Side-chain replacements in a nanobody directed at the protein B3QQE0

A methionine, set in a loop beside an aspartate, stood out among the largely polar residues of the site examined here. It belonged to the protein with UniProt accession B3QQE0, where loops rich in histidine and lysine lay alongside stretches of helix. All structures described below were modelled, and every change in binding came from a calculation on the interface, with no laboratory measurement behind it.

The target sequence was: MKINLDRTSSGFCIGVQGTIHVAEEKLNQSGELYCLGDVVHNEVEVKRLEALGMETIDIPAFEELRDAEVLIRAHGEPPSTYETARRNNLAITDTTCPVVAKLQKTAKMLHQLGYQVIIYGKKIHPEVIGINGQCNDEGVVIKHPDLSDEAEIAPLDLGRKTALISQTTMDVPGFYELKKNLEKLFAEHGHRNPGTKSGEWMAVRDIDITSEKTGGRAMPELVYKDTICRQVSSRNGKLRDFALANDCIVFAAGRKSSNGQVLYSICKDANPHSYFIEDVDEIQPEWFVGENGKPVESVGICGATSTPMWLLEKVANYIGKTFGDDSGNPDA

The starting binder, a nanobody (VHH), was: EVQLVESGGGVVQPGRSLRLSCAASGFTFDDYAMHWVRQAPGKGLEWIGNIYYSGSTFYNPSLKSLVTISRDDSTNTLYLQMNSLRAEDTAIYYCAKEYLGSWDFDYWGKGTLVTVSS

Residues are numbered sequentially along each chain, without an antibody numbering scheme, and the binder's three variable loops are called CDR1, CDR2 and CDR3. Every replacement was made in the binder. Each variant was built from, and compared with, the best design up to that point, termed the parent sequence. The first parent was the starting nanobody, which could not be placed reliably on the target.

1. Ser54→His in CDR2, with Tyr99→His and Asp104→Leu in CDR3, left computed binding as poor as before. The variant gained imidazole rings and exchanged a negative charge for a hydrophobic side chain, but its position on the target remained uncertain. No contacts could be interpreted, and the replacements were dropped.

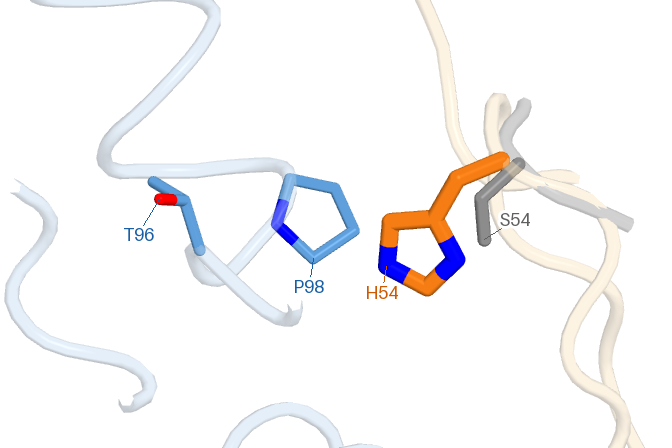
Ser54→His near target Thr96 and Pro98, with the parent laid onto the variant's pose, the old side chain in gray, the new one in orange and target residues in blue. In every panel, a dashed line is a polar contact in that particular model; the description keeps to bonds found in a majority of the models.

2. With Gly101→Glu and Asp104→Glu, both in CDR3, computed binding stayed at the same low level. One replacement put an acid in place of a flexible glycine, and the other lengthened an existing acid. No dependable binding mode emerged, so the parent sequence was retained.

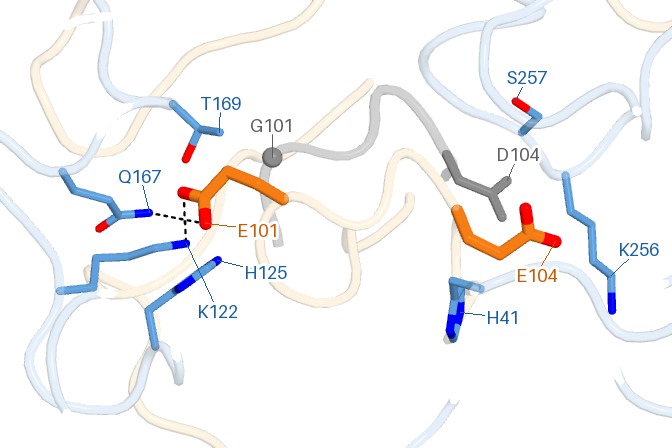
Gly101→Glu and Asp104→Glu with target residues including His41, His125, Lys256 and Ser257.

3. Tyr99→His alone moved computed binding neither up nor down. Exchanging the phenol for a smaller imidazole in CDR3 was insufficient to define a complex, and the starting nanobody remained the parent.

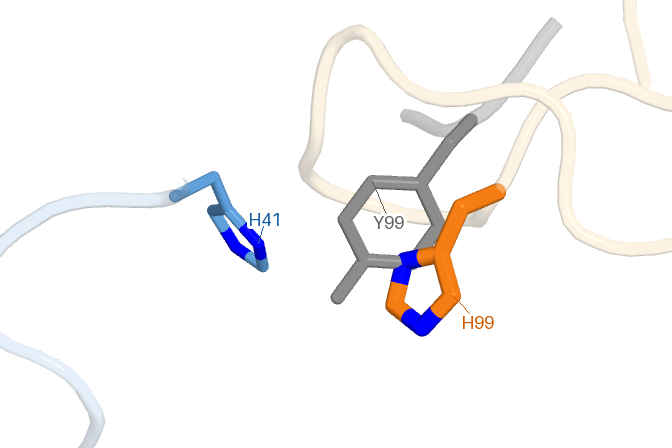
Tyr99→His beside target His41.

4. Pairing Tyr53→Trp in CDR2 with Trp103→Asp in CDR3 made no difference to the poor computed binding. CDR2 received a larger ring, while CDR3 gave up a bulky indole for a short carboxylate. The binder's placement was still unresolved, and neither replacement was kept.

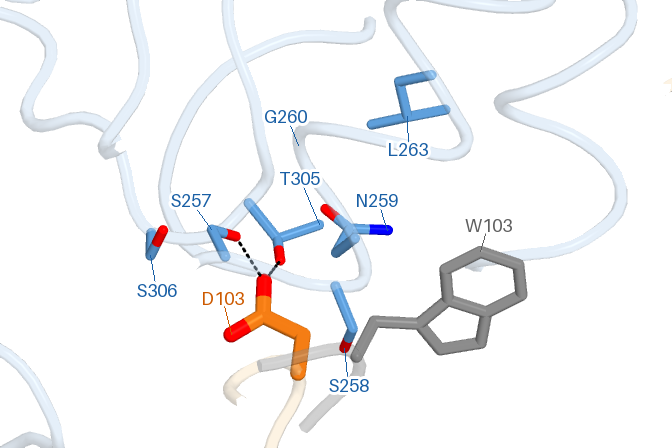
Trp103→Asp with target residues including Ser257, Ser258, Asn259 and Thr305.

5. When Tyr99→His, Ser102→Gly and Trp103→Asp were combined in CDR3, computed binding went up sharply. A well-defined complex appeared, in which binder His99 rested against target His41 and Gly102 grazed the same residue. Binder Asp103 formed backbone hydrogen bonds with target Ser258, including a pairing of the main chains, and also hydrogen-bonded to Thr305. A small polar side chain plausibly suited this hydroxyl-bearing surface better than an indole, and glycine may have let the loop bend into place. However, His99 and Asp103 had each appeared earlier without benefit, and Gly102 was not tested alone, so the gain could be assigned only to the combination. This variant became the parent sequence.

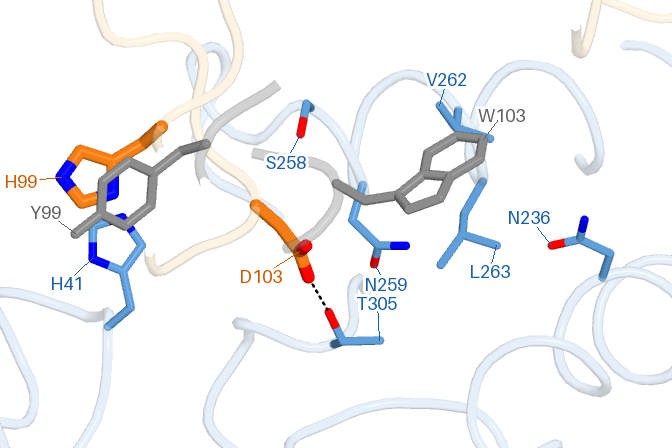
Trp103→Asp and Tyr99→His with target residues including His41, Ser258, Asn259 and Thr305.

6. Tyr53→Trp in CDR2 left computed binding about level. The tyrosine had lain against target Lys122 and Met170. The larger indole kept that packing and reached Lys143, while binder Asp31 gained a backbone hydrogen bond to target Lys122. Methionine and the hydrocarbon stems of lysines are natural partners for aromatic rings, yet the added contacts brought no clear advantage, and the replacement was not carried forward.

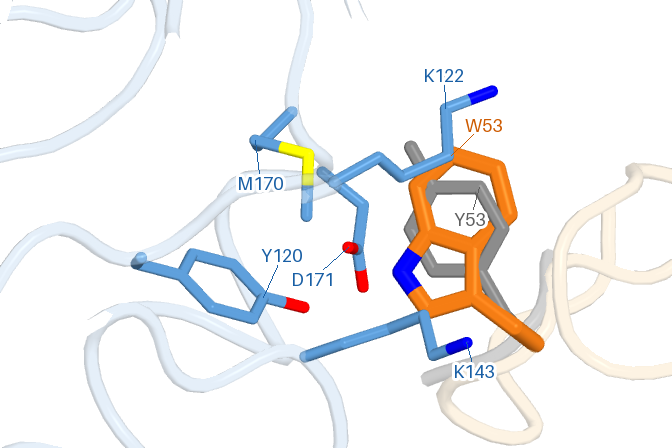
Tyr53→Trp among target Tyr120, Lys122, Lys143, Met170 and Asp171.

7. After Asp31→Val in CDR1 and Gly102→Leu in CDR3, computed binding was essentially unchanged. The binder nevertheless adopted a different pose. Asp31 had formed a salt bridge with target Lys143, whereas Val31 met the hydrophobic target residues Ile14 and Pro98. Position 102 moved from the edge of target His41 to glancing contact with Arg7 and Glu313. The similar result thus described another arrangement, and did not show that these side chains fitted the original one. The parent sequence stood.

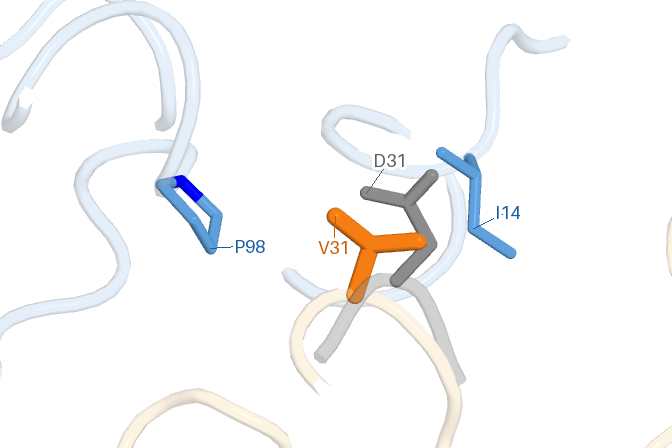
Asp31→Val near target Ile14 and Pro98, with the parent laid onto the variant's pose.

8. Gly101→Glu, on its own in CDR3, sent computed binding far down. The glycine had only brushed target His41, but with glutamate the complex could no longer be modelled reliably. So slight a contact did not explain the loss; in this sequence, the added bulk or charge may have disturbed the loop. Gly101 was kept.

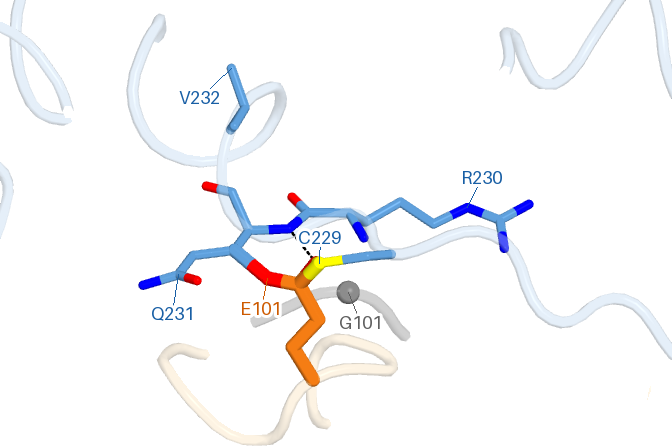
Gly101→Glu near target Cys229, Arg230, Gln231 and Val232, with the parent laid onto the variant's pose.

9. With Asp104→Glu in CDR3, computed binding went up. The aspartate had made only marginal contact with target His41, Lys256, Ser257 and Ser258. Glutamate, longer by one methylene, packed against His41 and Lys256, and the residue gained a backbone hydrogen bond to Ser258. Since the charge was conserved, reach was the likely benefit, apparently outweighing a close approach to the like-charged target Glu43. The same replacement had not helped in variant 2, where the rest of the loop differed. Glu104 entered the parent sequence.

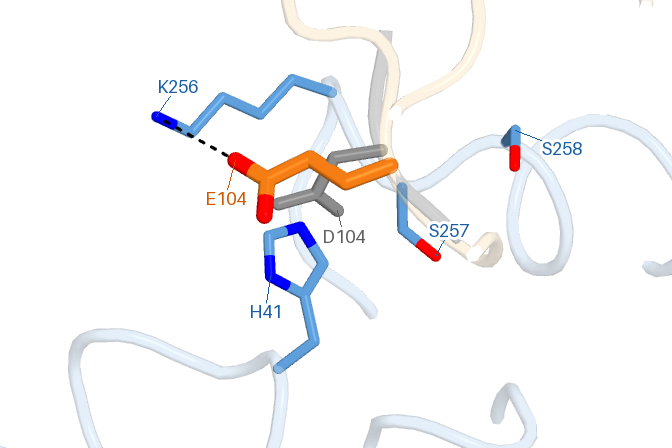
Asp104→Glu with target His41, Lys256, Ser257 and Ser258.

10. Glu98→His in CDR3 brought computed binding down steeply. The glutamate had both packed against target Ser258 and hydrogen-bonded to it, whereas the histidine variant had no trustworthy placement. A rigid ring may have fitted poorly where a flexible acid had met the serine, although no new contacts were available to confirm this. The variant was discarded.

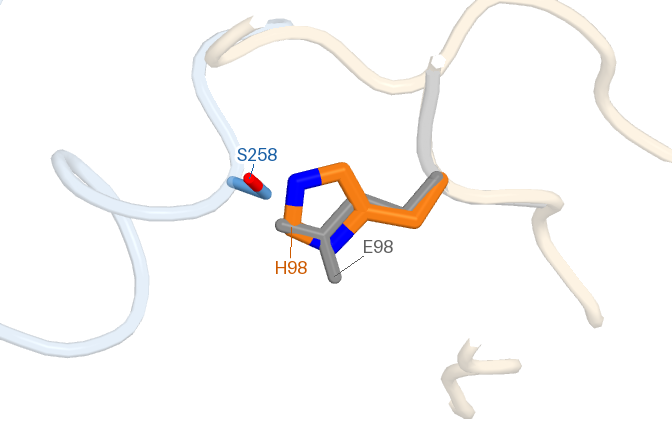
Glu98→His beside target Ser258.

11. Tyr52→Lys and Tyr53→Trp were made together in CDR2, and computed binding rose by a large margin. Tyr52 had scarcely reached target Asp171, while Lys52 packed against it, placing a positive residue by an acid, though without a modelled salt bridge. Trp53 again added target Lys143 to its contacts with Lys122 and Met170. Elsewhere, binder Asp31 gained the backbone hydrogen bond to target Lys122, and binder Phe58 came against target Ile266. Because Trp53 alone had been neutral in an earlier parent, the rise probably depended on Lys52, either by itself or in concert with the tryptophan. Both were carried forward.

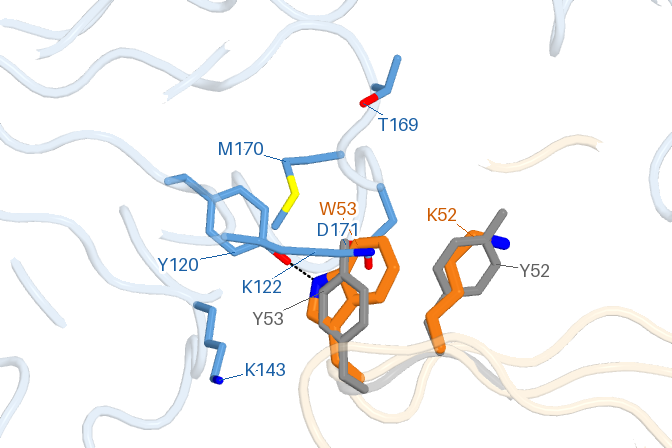
Tyr53→Trp and Tyr52→Lys with target residues including Lys122, Lys143, Met170 and Asp171.

12. Asp31→Tyr in CDR1, Ser56→Val in CDR2 and Phe105→Tyr in CDR3 together took computed binding far down. No credible pose remained. In the parent, Asp31 had engaged target Lys143 through a salt bridge and Lys122 through a backbone hydrogen bond, and Ser56 had hydrogen-bonded to target Asp171. Phe105 had paired its main chain with target Lys256 and lain across that residue, Ser257, Ser258 and Gln261. The lost charge, the lost serine hydroxyl or the hydroxyl added to a closely packed ring could each have contributed, and their effects could not be separated. None was kept.

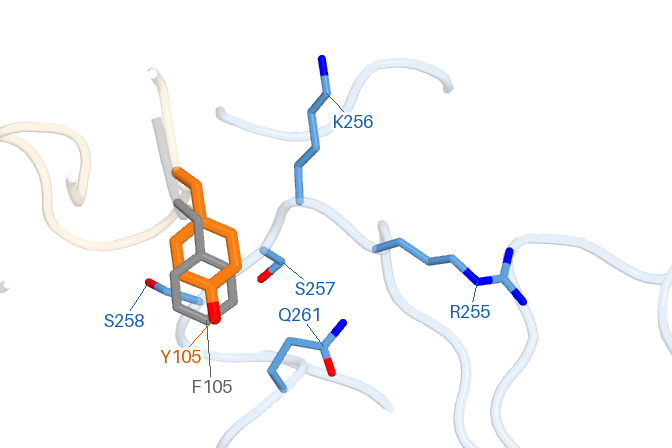
Phe105→Tyr with target Arg255, Lys256, Ser257, Ser258 and Gln261.

13. With Lys97→Arg, Glu98→Val and Gly101→Glu in CDR3, computed binding held roughly steady. Neither residue at position 97 touched the target consistently. Val98 preserved the packing against target Ser258 but lost the hydrogen bond. Whereas Gly101 had skimmed target His125, Glu101 formed a salt bridge with Arg73, hydrogen-bonded to His41 and packed against His41 and Pro126. Binder Asp103 exchanged its backbone hydrogen bond to target Ser257 for a side-chain one, met Asn259 and released Thr305. Binder Asp30 gained packing with target Lys143, and binder Ser62 lost its hydrogen bond to target Asp269. Gains and losses may have cancelled. The contrast with variant 8 suggested that tolerance of Glu101 depended on the surrounding sequence, perhaps on removal of the acid at position 98. The parent sequence was retained.

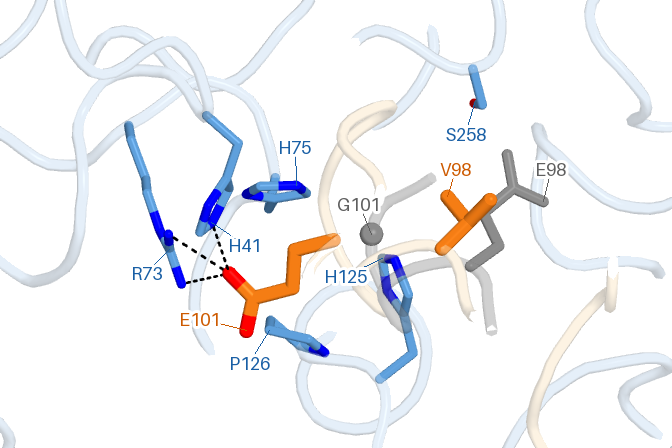
Gly101→Glu and Glu98→Val with target residues including His41, Arg73, Pro126 and Ser258.

14. Following Ser56→Met and Phe58→Met in CDR2, computed binding went down. Met56 lay against target Pro173 in place of the serine's hydrogen bond to Asp171, and binder Lys52 also lost its contact with Asp171. Met58 reached target Val262 and Ile266, as the phenylalanine had. Binder Asp30 traded a hydrogen bond to target His144 for a backbone one to Lys143. Binder Asp31 met target Ile124 but lost its backbone hydrogen bond to Lys122, which binder Leu100 now engaged. The weakened hold on Asp171 was a plausible cause, although loss of the aromatic ring could not be excluded. Both replacements were rejected.

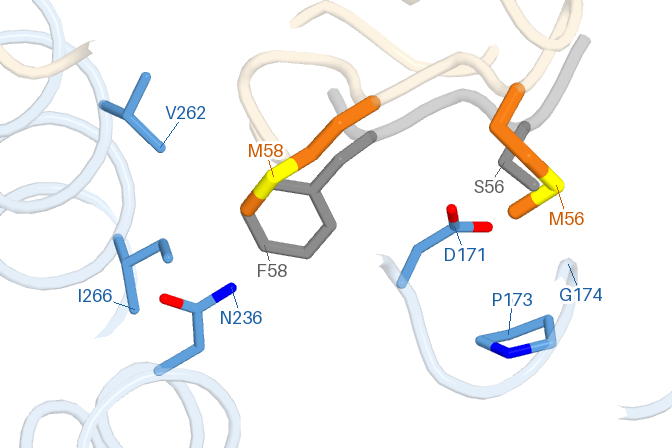
Phe58→Met and Ser56→Met with target residues including Asp171, Pro173, Val262 and Ile266.

The best design overall was variant 11, which carried Tyr52→Lys, Tyr53→Trp, Tyr99→His, Ser102→Gly, Trp103→Asp and Asp104→Glu. Its computed binding was far above that of the starting nanobody, and its interface was predicted with confidence.

Its sequence was: EVQLVESGGGVVQPGRSLRLSCAASGFTFDDYAMHWVRQAPGKGLEWIGNIKWSGSTFYNPSLKSLVTISRDDSTNTLYLQMNSLRAEDTAIYYCAKEHLGGDEFDYWGKGTLVTVSS

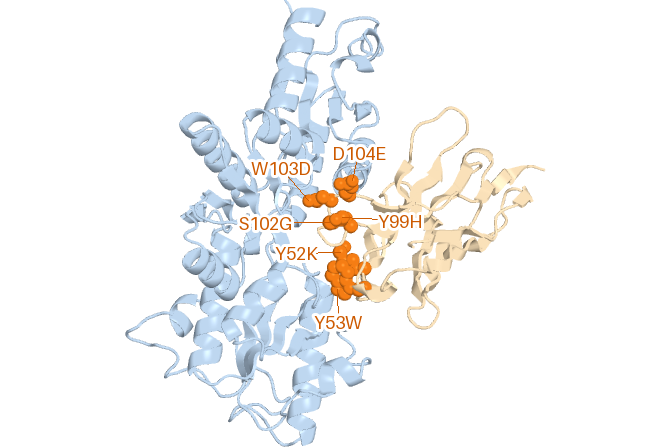
The whole final complex, with the target in pale blue, the binder in pale orange and the side chains that differ from the start as orange spheres.

Taken together, the predictions favored a CDR3 that hydrogen-bonded along target Lys256 to Ser258, largely through main-chain groups. Its preferred residues were glutamate at binder position 98 facing Ser258, a short acid at 103 reaching Thr305, a longer acid at 104 against Lys256, and phenylalanine at 105. Histidine at 99 and glycine at 102, both beside target His41, were favored as a set with Asp103, while binder Leu100 covered target Ile124 and His125.

Around target Met170 and Asp171, the predictions favored an aromatic ring at binder position 53 together with lysine at 52, with serines at 54 and 56 hydrogen-bonding to the aspartate. Acids at binder positions 30 and 31 complemented target Lys143. Binder Phe58 and the framework residues Trp47 and Pro61 supplied nonpolar surface against the target helix bearing Val262, Ser265 and Ile266. The predictions disfavored histidine at 98, glutamate at 101 as a lone replacement, and combinations that gave up the hydroxyl at 56 for a hydrophobic side chain. Additional contact did not reliably raise computed binding; the favored designs matched side-chain length and charge to the site while preserving its existing hydrogen bonds.